Reading a nanobody interface through its substitutions

The target is a phage-related protein from Pseudomonadota, possibly a single domain of it.

Target sequence: MKRIEFRGTALVDLRDFPQSIKRDAGFQLDKVQNGLPPDDFKPMKTIGAGVVELRVRDESGAFRVVYVAKFESAIYLLHCFQKKTPKGRQA

Starting nanobody, numbered sequentially rather than by an antibody scheme: DVQLVESGGGLVQAGGSLRLSCAASGFTFDFYSMYWGRQAPGKGREWVSGINLISGDTAYASSVKGRFTISRDNAKNTLYLQMNNLKPEDTALYYCARQLGLDFSNNIDYWGQGTQVTVSS

A model of the two together, with the target as the first chain:
Amino acid sequence: MKRIEFRGTALVDLRDFPQSIKRDAGFQLDKVQNGLPPDDFKPMKTIGAGVVELRVRDESGAFRVVYVAKFESAIYLLHCFQKKTPKGRQA
Amino acid sequence: DVQLVESGGGLVQAGGSLRLSCAASGFTFDFYSMYWGRQAPGKGREWVSGINLISGDTAYASSVKGRFTISRDNAKNTLYLQMNNLKPEDTALYYCARQLGLDFSNNIDYWGQGTQVTVSS
Repeated sequence: MKRIEFRGTALVDLRDFPQSIKRDAGFQLDKVQNGLPPDDFKPMKTIGAGVVELRVRDESGAFRVVYVAKFESAIYLLHCFQKKTPKGRQA
Repeated sequence: DVQLVESGGGLVQAGGSLRLSCAASGFTFDFYSMYWGRQAPGKGREWVSGINLISGDTAYASSVKGRFTISRDNAKNTLYLQMNNLKPEDTALYYCARQLGLDFSNNIDYWGQGTQVTVSS
């Protein structure tokens, strides 16, 4: 199982998400730590090799956690944000 | 040089209270879920309480629920356990532990030496 490293403001931003989003993101990231894919994600090749966008949502909106897990030592959380576009648009 | 140093244990009568502290150093304390465990004489280690680094959710073993409260102060790199209404069966070596995983899994990579809590009847 890999440890998690937080870059920039990623942890602060993640902690500002709604409680249900924080719980779901933690569950999904624990899966990634064990070498499993999260339930809903998108590879972000234009950002860099091995960069993935974890996708979580609740009634307040759609949220994103951008990480890279290709390194043996750790998963690096790079950015966390709420998507402004309503669900149902092109992802 | 990860270090976890517990303090605040001692001898207390049943019904009494203690507050345990765990001073952390050598790592970014804020990046880890933390928990308290205990080991009574002649028994294996028991998970007591944990606190999640992302959600701040707390969880407790059924034997301590309602009596113990876990908390953390990330600015001071310190984990706490407030223990109220102590019982003789709470007698144990109490230790804090650093969790590797983000769920309340048992994936622990470091723990302290512990602080002794002894509850007399």

All the structures and binding effects described here are computed predictions, not laboratory measurements.

What happens when binder Asp30 changes to Glu and Gly101 to Arg? In the starting design, our first reference, Asp30 in CDR1 forms a salt bridge and a backbone hydrogen bond with target Arg15. Gly101 in CDR3 only grazes target Met1, Asp30 and Gln33.

Result: The candidate is predicted to impair binding severely. Glu30 keeps the links to Arg15 and reaches target Leu11, while Arg101 meets target Met1 and pairs with target Asp30. However, binder Leu102 and Asp103 lose their backbone hydrogen bonds to that aspartate, suggesting that the new salt bridge comes at the cost of CDR3's fit.

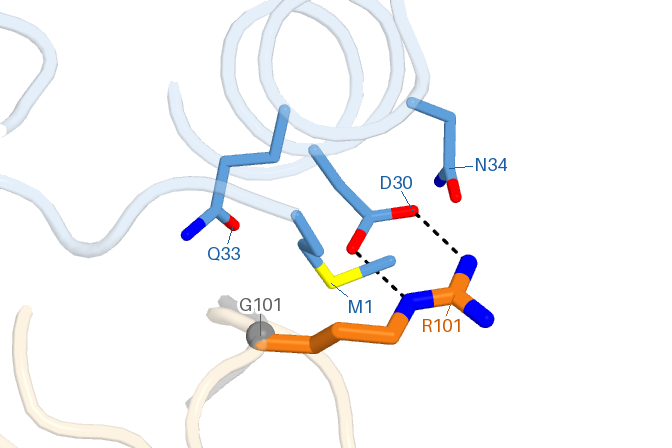
Gly101 to Arg near target Met1, Asp30 and Gln33, with the old side chain gray, the new one orange and target residues blue. The close-ups each come from a single predicted structure, whose polar contacts are dashed; only those that persist from model to model count as bonds in the text.

How does the binder respond to Leu100 to Arg with Gly101 to Ser? Leu100, next to the glycine in CDR3, rests against target Met1 and Arg3 and makes a backbone hydrogen bond to Gln33.

Result: A large destabilization of the complex is predicted, and no reliable pose emerges. Placing a positive charge near target Arg3 could be unfavorable, as could giving position 101 a side chain.

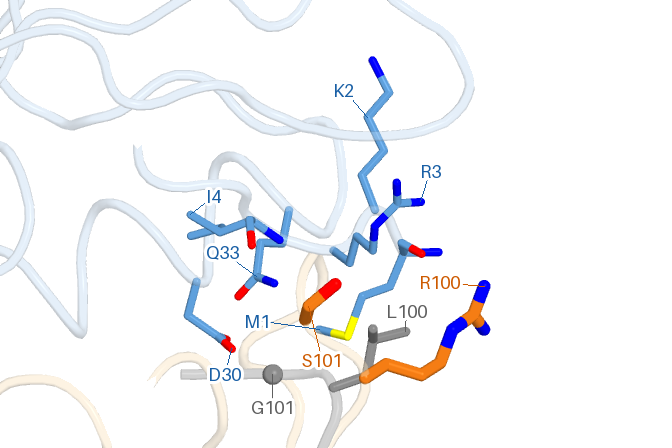
Leu100 to Arg and Gly101 to Ser, overlaid on the reference pose near target Met1, Arg3 and Gln33.

What about Tyr32 to Thr with Gly101 to Ala? Both binder residues touch the target only lightly, with Tyr32 in CDR1 brushing target Arg3.

Result: This pair is predicted to impair binding greatly, leaving the nanobody's placement uncertain. Such faint contacts do not explain the loss. Glycine may permit a backbone shape that even alanine resists, or the tyrosine may support the binder's loops.

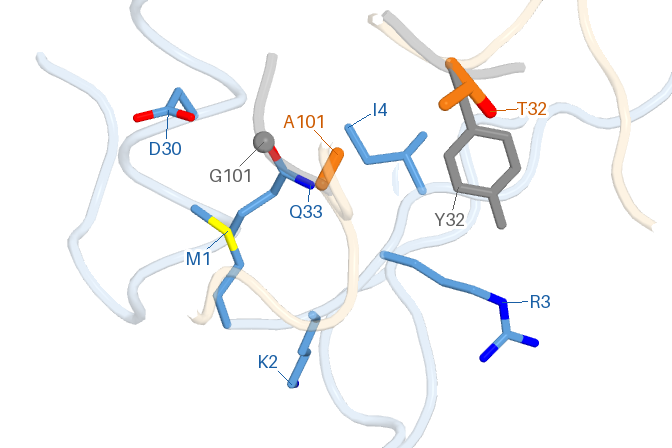
Tyr32 to Thr and Gly101 to Ala, overlaid on the reference pose near target Arg3, Asp30 and Gln33.

What follows from binder Phe31 to Tyr and Asp103 to Ser? Phe31 in CDR1 lies against target Phe6, on a strand, and Leu11, on a helix. Asp103 in CDR3 touches target Asp30 and makes a backbone hydrogen bond to it, bringing negative charges close together.

Result: The substitutions are predicted to improve binding, and this candidate becomes the reference. Tyr31 keeps the same partners, and Ser103 still touches target Asp30, though without the hydrogen bond. Relief of charge repulsion is a plausible reason, but the tyrosine's contribution cannot be separated out.

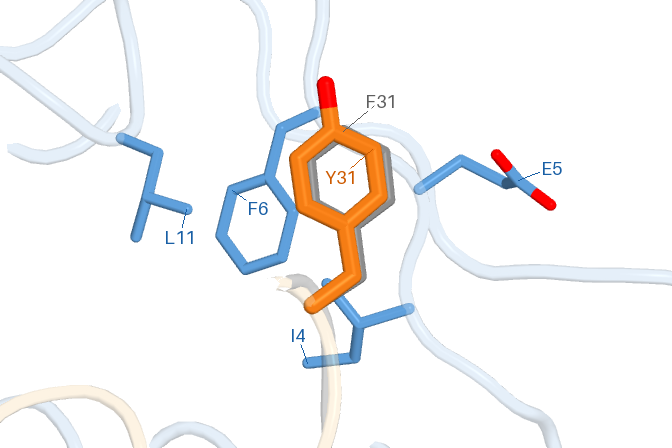
Phe31 to Tyr beside target Phe6 and Leu11.

How do Leu53 to His and Ser55 to Thr affect the binder's CDR2? Leu53 contacts target Phe6 and has a backbone hydrogen bond to Arg15, while Ser55 has one to target Gln19.

Result: They are predicted to destabilize the complex, so the reference stands. The hydrogen bonds persist, and Thr55 adds contact with target Lys22 and Arg23. His53 loses target Phe6, which binder Ile54 now touches. A polar histidine may suit that aromatic surface less well than leucine.

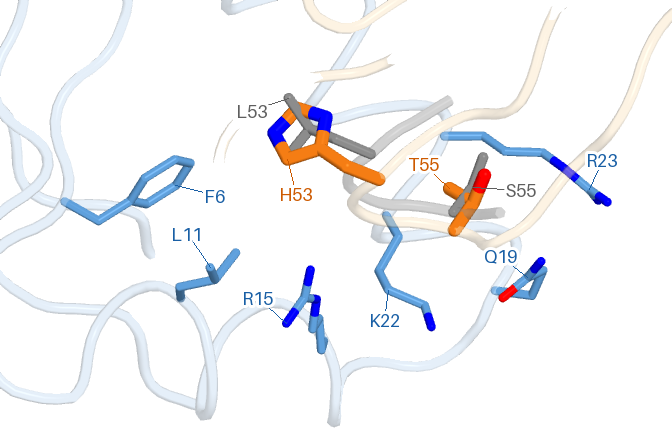
Leu53 to His and Ser55 to Thr among target Phe6, Arg15, Gln19, Lys22 and Arg23.

What if binder Tyr31 returns to Phe while Ser33 changes to Asn? Tyr31 sits against target Phe6 and Leu11, whereas Ser33, also in CDR1, has no consistent target partner.

Result: The pair is predicted to stabilize the complex, giving a new reference with Phe31, Asn33 and Ser103. Phe31 covers the same target residues and Asn33 gains no lasting contact, so the contacts leave the gain unexplained.

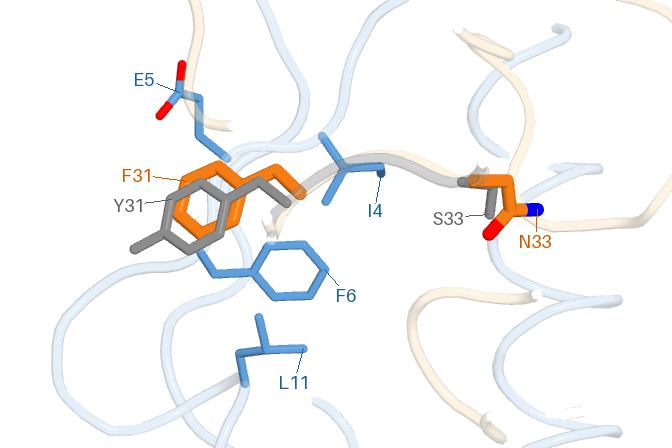
Tyr31 to Phe and Ser33 to Asn, shown with target Phe6 and Leu11.

Where do Phe31 to Leu and Ile54 to Asp take the binder? Phe31 covers target Phe6 and Leu11, and Ile54 in CDR2 leans on the helical target residues Leu14 and Lys22.

Result: Binding is predicted to be heavily impaired, with no dependable pose. Aspartate might seem a match for Lys22, but it also puts a charge beside nonpolar Leu14. Losing the ring at position 31 may contribute too.

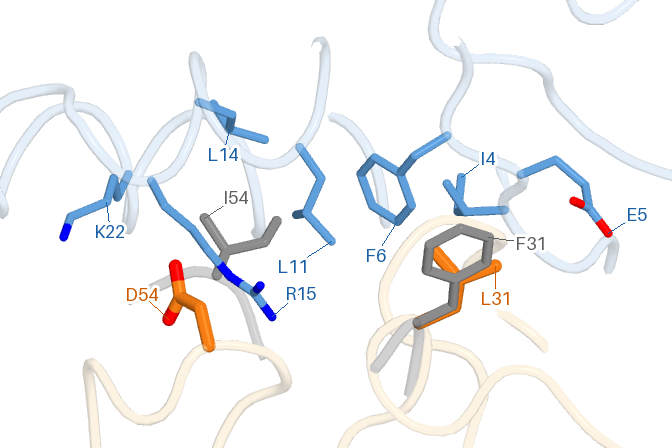
Phe31 to Leu and Ile54 to Asp, overlaid on the reference pose near target Phe6, Leu11, Leu14 and Lys22.

What comes of binder Ile54 to Thr with Ser55 to Pro? The isoleucine contacts target Leu14 and Lys22, and the serine makes the backbone hydrogen bond to target Gln19.

Result: This candidate is predicted to destabilize the complex greatly and cannot be placed with confidence. Threonine offers less nonpolar surface than isoleucine, while proline restricts the backbone and lacks an amide hydrogen. Either could unsettle CDR2.

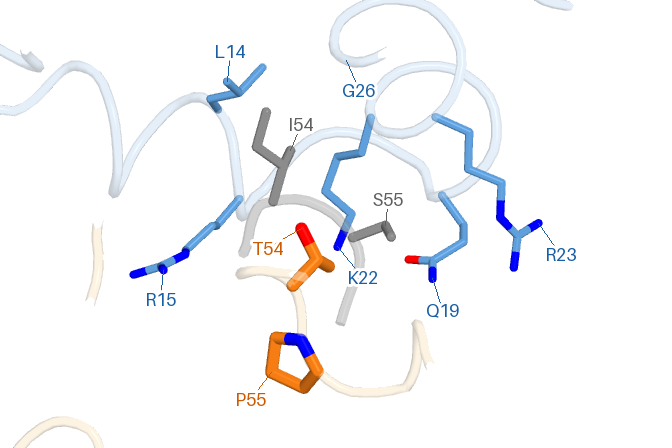
Ile54 to Thr and Ser55 to Pro, overlaid on the reference pose near target Leu14, Gln19 and Lys22.

How does the binder fare with Ser55 to Thr and Leu102 to Phe? Ser55 bonds to target Gln19. Leu102 in CDR3 nestles among target Ile4, Gly26 and Leu29, between strand and helix, with backbone hydrogen bonds to target Asp30 and Gln33.

Result: The combination is predicted to impair binding sharply. Thr55 again reaches target Lys22 and Arg23. Phe102 keeps the leucine's packing partners and adds target Asp30, but the bond to Gln33 disappears, and binder Ser103 stops packing against that aspartate. The larger ring may shift the loop.

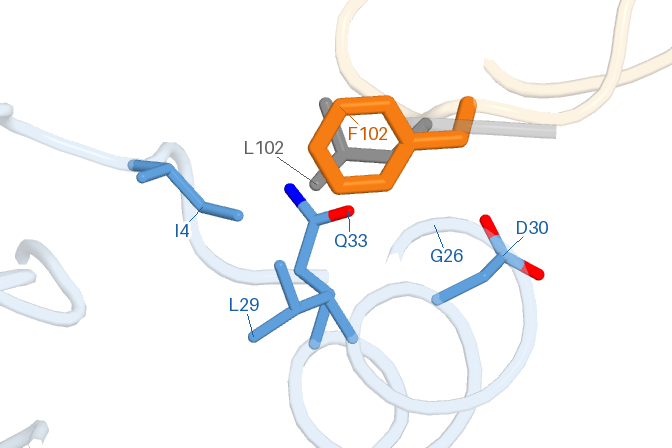
Leu102 to Phe among target Ile4, Gly26, Leu29, Asp30 and Gln33.

What is the effect of Gln99 to Gly and Ser103 to Met in the binder's CDR3? Gln99 has no regular target partner. In the current reference, Ser103 touches target Asp30 and makes a backbone hydrogen bond to it.

Result: Binding is predicted to improve, and both substitutions enter the reference. Met103 keeps those interactions and extends to target Phe27, an aromatic surface that plausibly suits its long, nonpolar side chain. Gly99 makes no persistent contact but could help through loop shape, so the credit belongs to the pair.

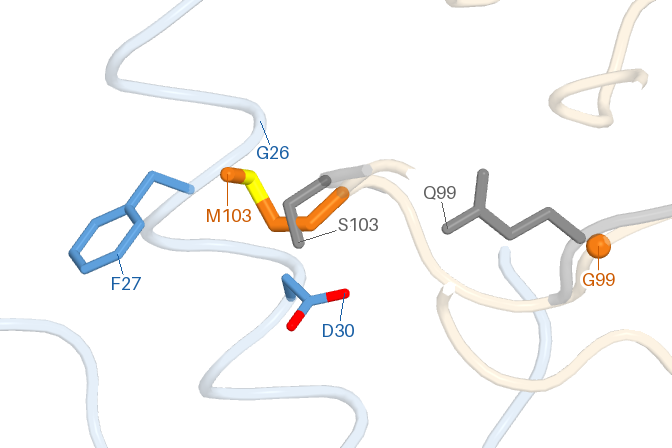
Gln99 to Gly and Ser103 to Met, shown with target Gly26, Phe27 and Asp30.

What happens with binder Leu53 to Pro and Leu102 to Phe? Leu53 engages target Phe6 and Arg15, while Leu102 occupies the site at target Ile4, Gly26 and Leu29.

Result: The complex is predicted to be strongly destabilized, and its arrangement is uncertain. Proline may distort CDR2 near Arg15, while phenylalanine may disturb the seating of CDR3.

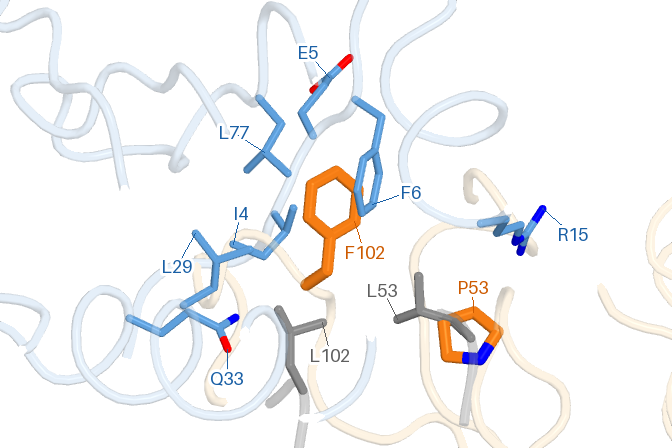
Leu53 to Pro and Leu102 to Phe, overlaid on the reference pose near target Ile4, Phe6, Arg15 and Leu29.

What does binder Phe31 to Tyr do alongside Leu102 to Phe? Phe31 meets target Phe6 and Leu11, and Leu102 combines its nonpolar contacts with backbone bonds to target Asp30 and Gln33.

Result: Together they are predicted to impair binding severely. Tyr31 gains a hydrogen bond to the backbone of target Phe6, Phe102 spreads onto target Asp30, Gln33 and Leu77, and binder Met103 reaches target Gly26. Yet positions 102 and 103 both lose their backbone bonds to target Asp30. Extra contact apparently cannot make up for altered loop geometry.

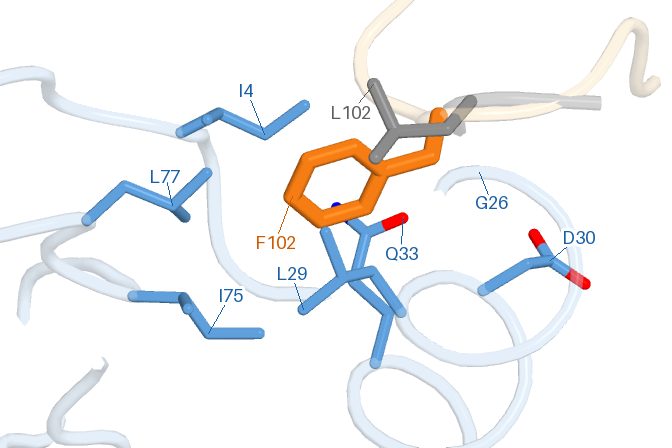
Leu102 to Phe with target Ile4, Leu29, Asp30, Gln33 and Leu77.

How do the adjacent binder substitutions Leu102 to Phe and Met103 to Ser play out? Leu102 sits against target Ile4, Gly26 and Leu29, and Met103 against target Phe27 and Asp30.

Result: A major destabilization is predicted. Phe102 reaches as far as target Ile75 and Leu77, and binder Asp30 picks up target Leu11. Ser103 does not reach Phe27, however, and the backbone bonds to target Asp30 are lost again, which suggests a poorly seated CDR3.

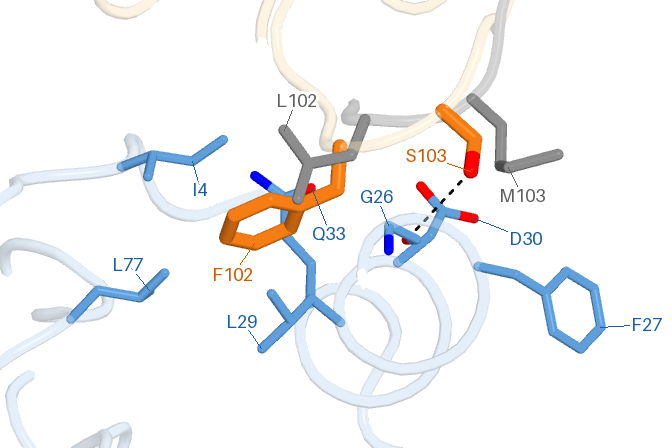
Leu102 to Phe and Met103 to Ser near target Ile4, Phe27, Asp30 and Leu77.

What if the binder carries Ser55 to Thr with Met103 to Ser? Ser55 bonds to target Gln19, while Met103 contacts target Phe27 and Asp30.

Result: This candidate is predicted to impair binding, though less than the preceding one. Thr55 adds its contacts with target Lys22 and Arg23, and Ser103 hydrogen bonds to target Asp30 but leaves Phe27. That lost packing is a likely cost, although threonine may carry its own.

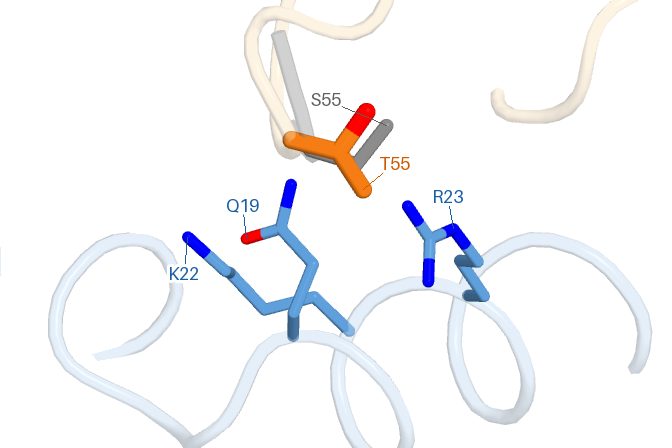
Ser55 to Thr beside target Gln19, Lys22 and Arg23.

What changes with binder Phe31 to Ile and Met103 to Val? Phe31 spans target Phe6 and Leu11, and Met103 lies on target Phe27 and Asp30, with a backbone bond to the latter.

Result: The pair is predicted to destabilize the complex greatly. Ile31 keeps Phe6 but loses Leu11, and Val103 keeps its packing partners but loses the hydrogen bond. These shorter side chains branch close to the backbone and may fit their sites less well.

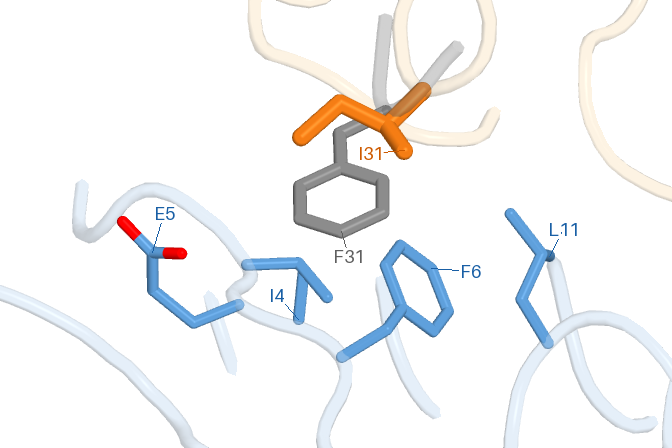
Phe31 to Ile near target Phe6 and Leu11.

How does the binder's CDR2 take Leu53 to Trp and Asp57 to Gln? Leu53 touches target Phe6, and Asp57 forms a hydrogen bond with target Gln19 and a salt bridge with Arg23.

Result: A large impairment of binding is predicted, without a trustworthy pose. Neutral glutamine cannot form the salt bridge, and tryptophan may be too bulky beside Phe6. Either could account for the loss.

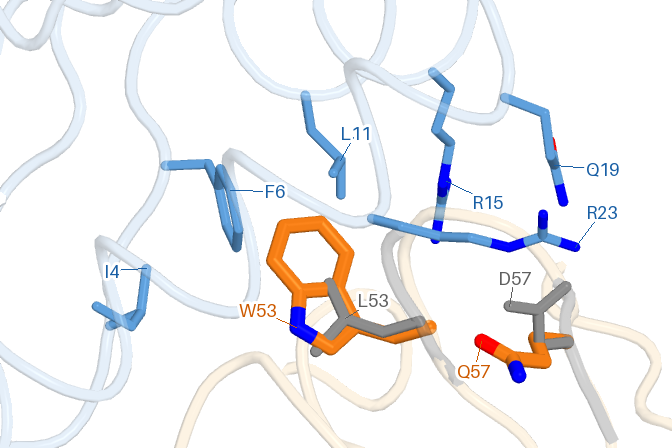
Leu53 to Trp and Asp57 to Gln, overlaid on the reference pose near target Phe6, Gln19 and Arg23.

What about binder Asp30 to Glu with Leu102 to Asn? The aspartate pairs with target Arg15, and the leucine contacts target Ile4, Gly26 and Leu29.

Result: These substitutions are predicted to impair binding strongly. Glu30 preserves the salt bridge and adds target Leu11. Asn102 touches target Gly26 and Asp30 but gives up Ile4, Leu29 and the bond to Gln33. Although close to leucine in size, asparagine is probably too polar here; the glutamate's share remains unknown.

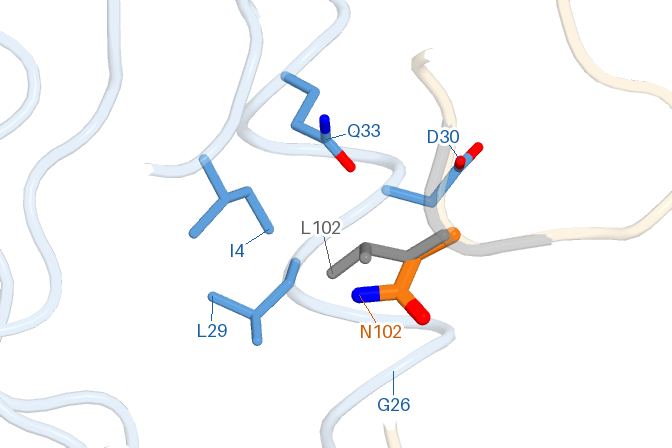
Leu102 to Asn among target Ile4, Gly26, Leu29, Asp30 and Gln33.

What follows from binder Tyr32 to Lys and Gly101 to Ser? Tyr32 skims target Arg3, and Gly101 lies just within reach of target Met1, Asp30 and Gln33.

Result: The candidate is predicted to destabilize the complex severely, and no pose is convincing. Lysine could repel Arg3, and the outcome again fits a need for glycine at position 101.

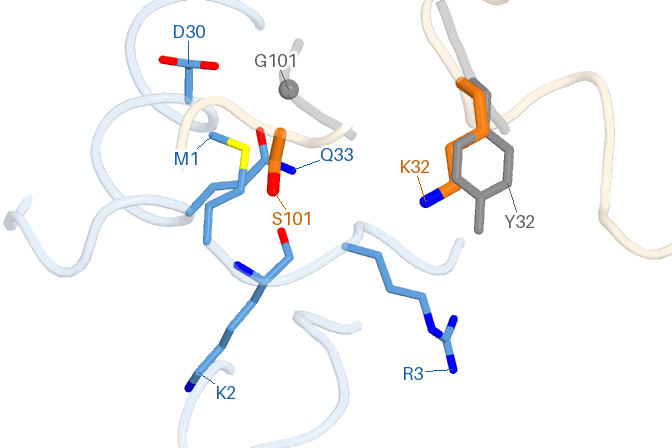
Tyr32 to Lys and Gly101 to Ser, overlaid on the reference pose near target Met1, Arg3, Asp30 and Gln33.

The best design overall carries Ser33 to Asn, Gln99 to Gly and Asp103 to Met. It is predicted to bind far better than the start, and its interface is modelled with confidence.

Final sequence: DVQLVESGGGLVQAGGSLRLSCAASGFTFDFYNMYWGRQAPGKGREWVSGINLISGDTAYASSVKGRFTISRDNAKNTLYLQMNNLKPEDTALYYCARGLGLMFSNNIDYWGQGTQVTVSS

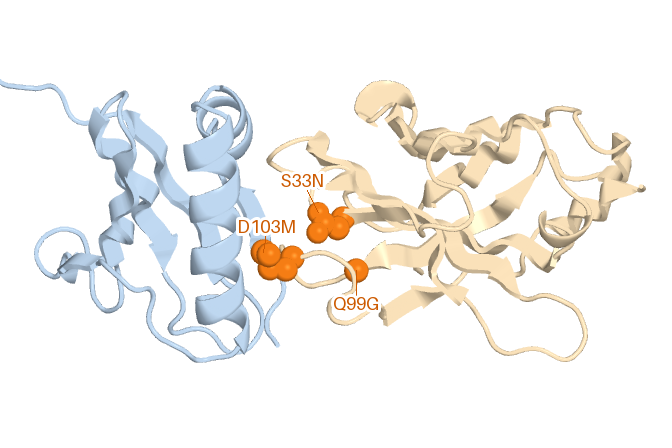
The whole final complex, with the target pale blue, the binder pale orange and the side chains that differ from the start as orange spheres.

Because the substitutions come in pairs, the preferences at individual positions are inferences. In CDR3, the predictions favor Leu102 against target Ile4, Gly26 and Leu29, and a long, uncharged Met103 reaching target Phe27. They favor keeping Gly101 and the loop's backbone hydrogen bonds to target Asp30 and Gln33, with binder Leu100 and Asn107 resting on target Met1.

In CDR1 and CDR2, they favor acidic residues at binder positions 30 and 57, facing target Arg15 and Arg23. Aromatic Phe31 and aliphatic Leu53 and Ile54 cover target Phe6, Leu11 and Leu14, while a small Ser55 bonds to target Gln19. Binder Asn33 and Gly99 accompany predicted gains without steadily touching the target.

The predictions disfavor a ring or a polar amide at binder position 102, a side chain at 101, a negative charge at 103, positive charges near target Arg3, and polar replacements or proline around CDR2's nonpolar patch. Above all, they favor side chains that preserve the fit of the loops over those that simply touch more of the target.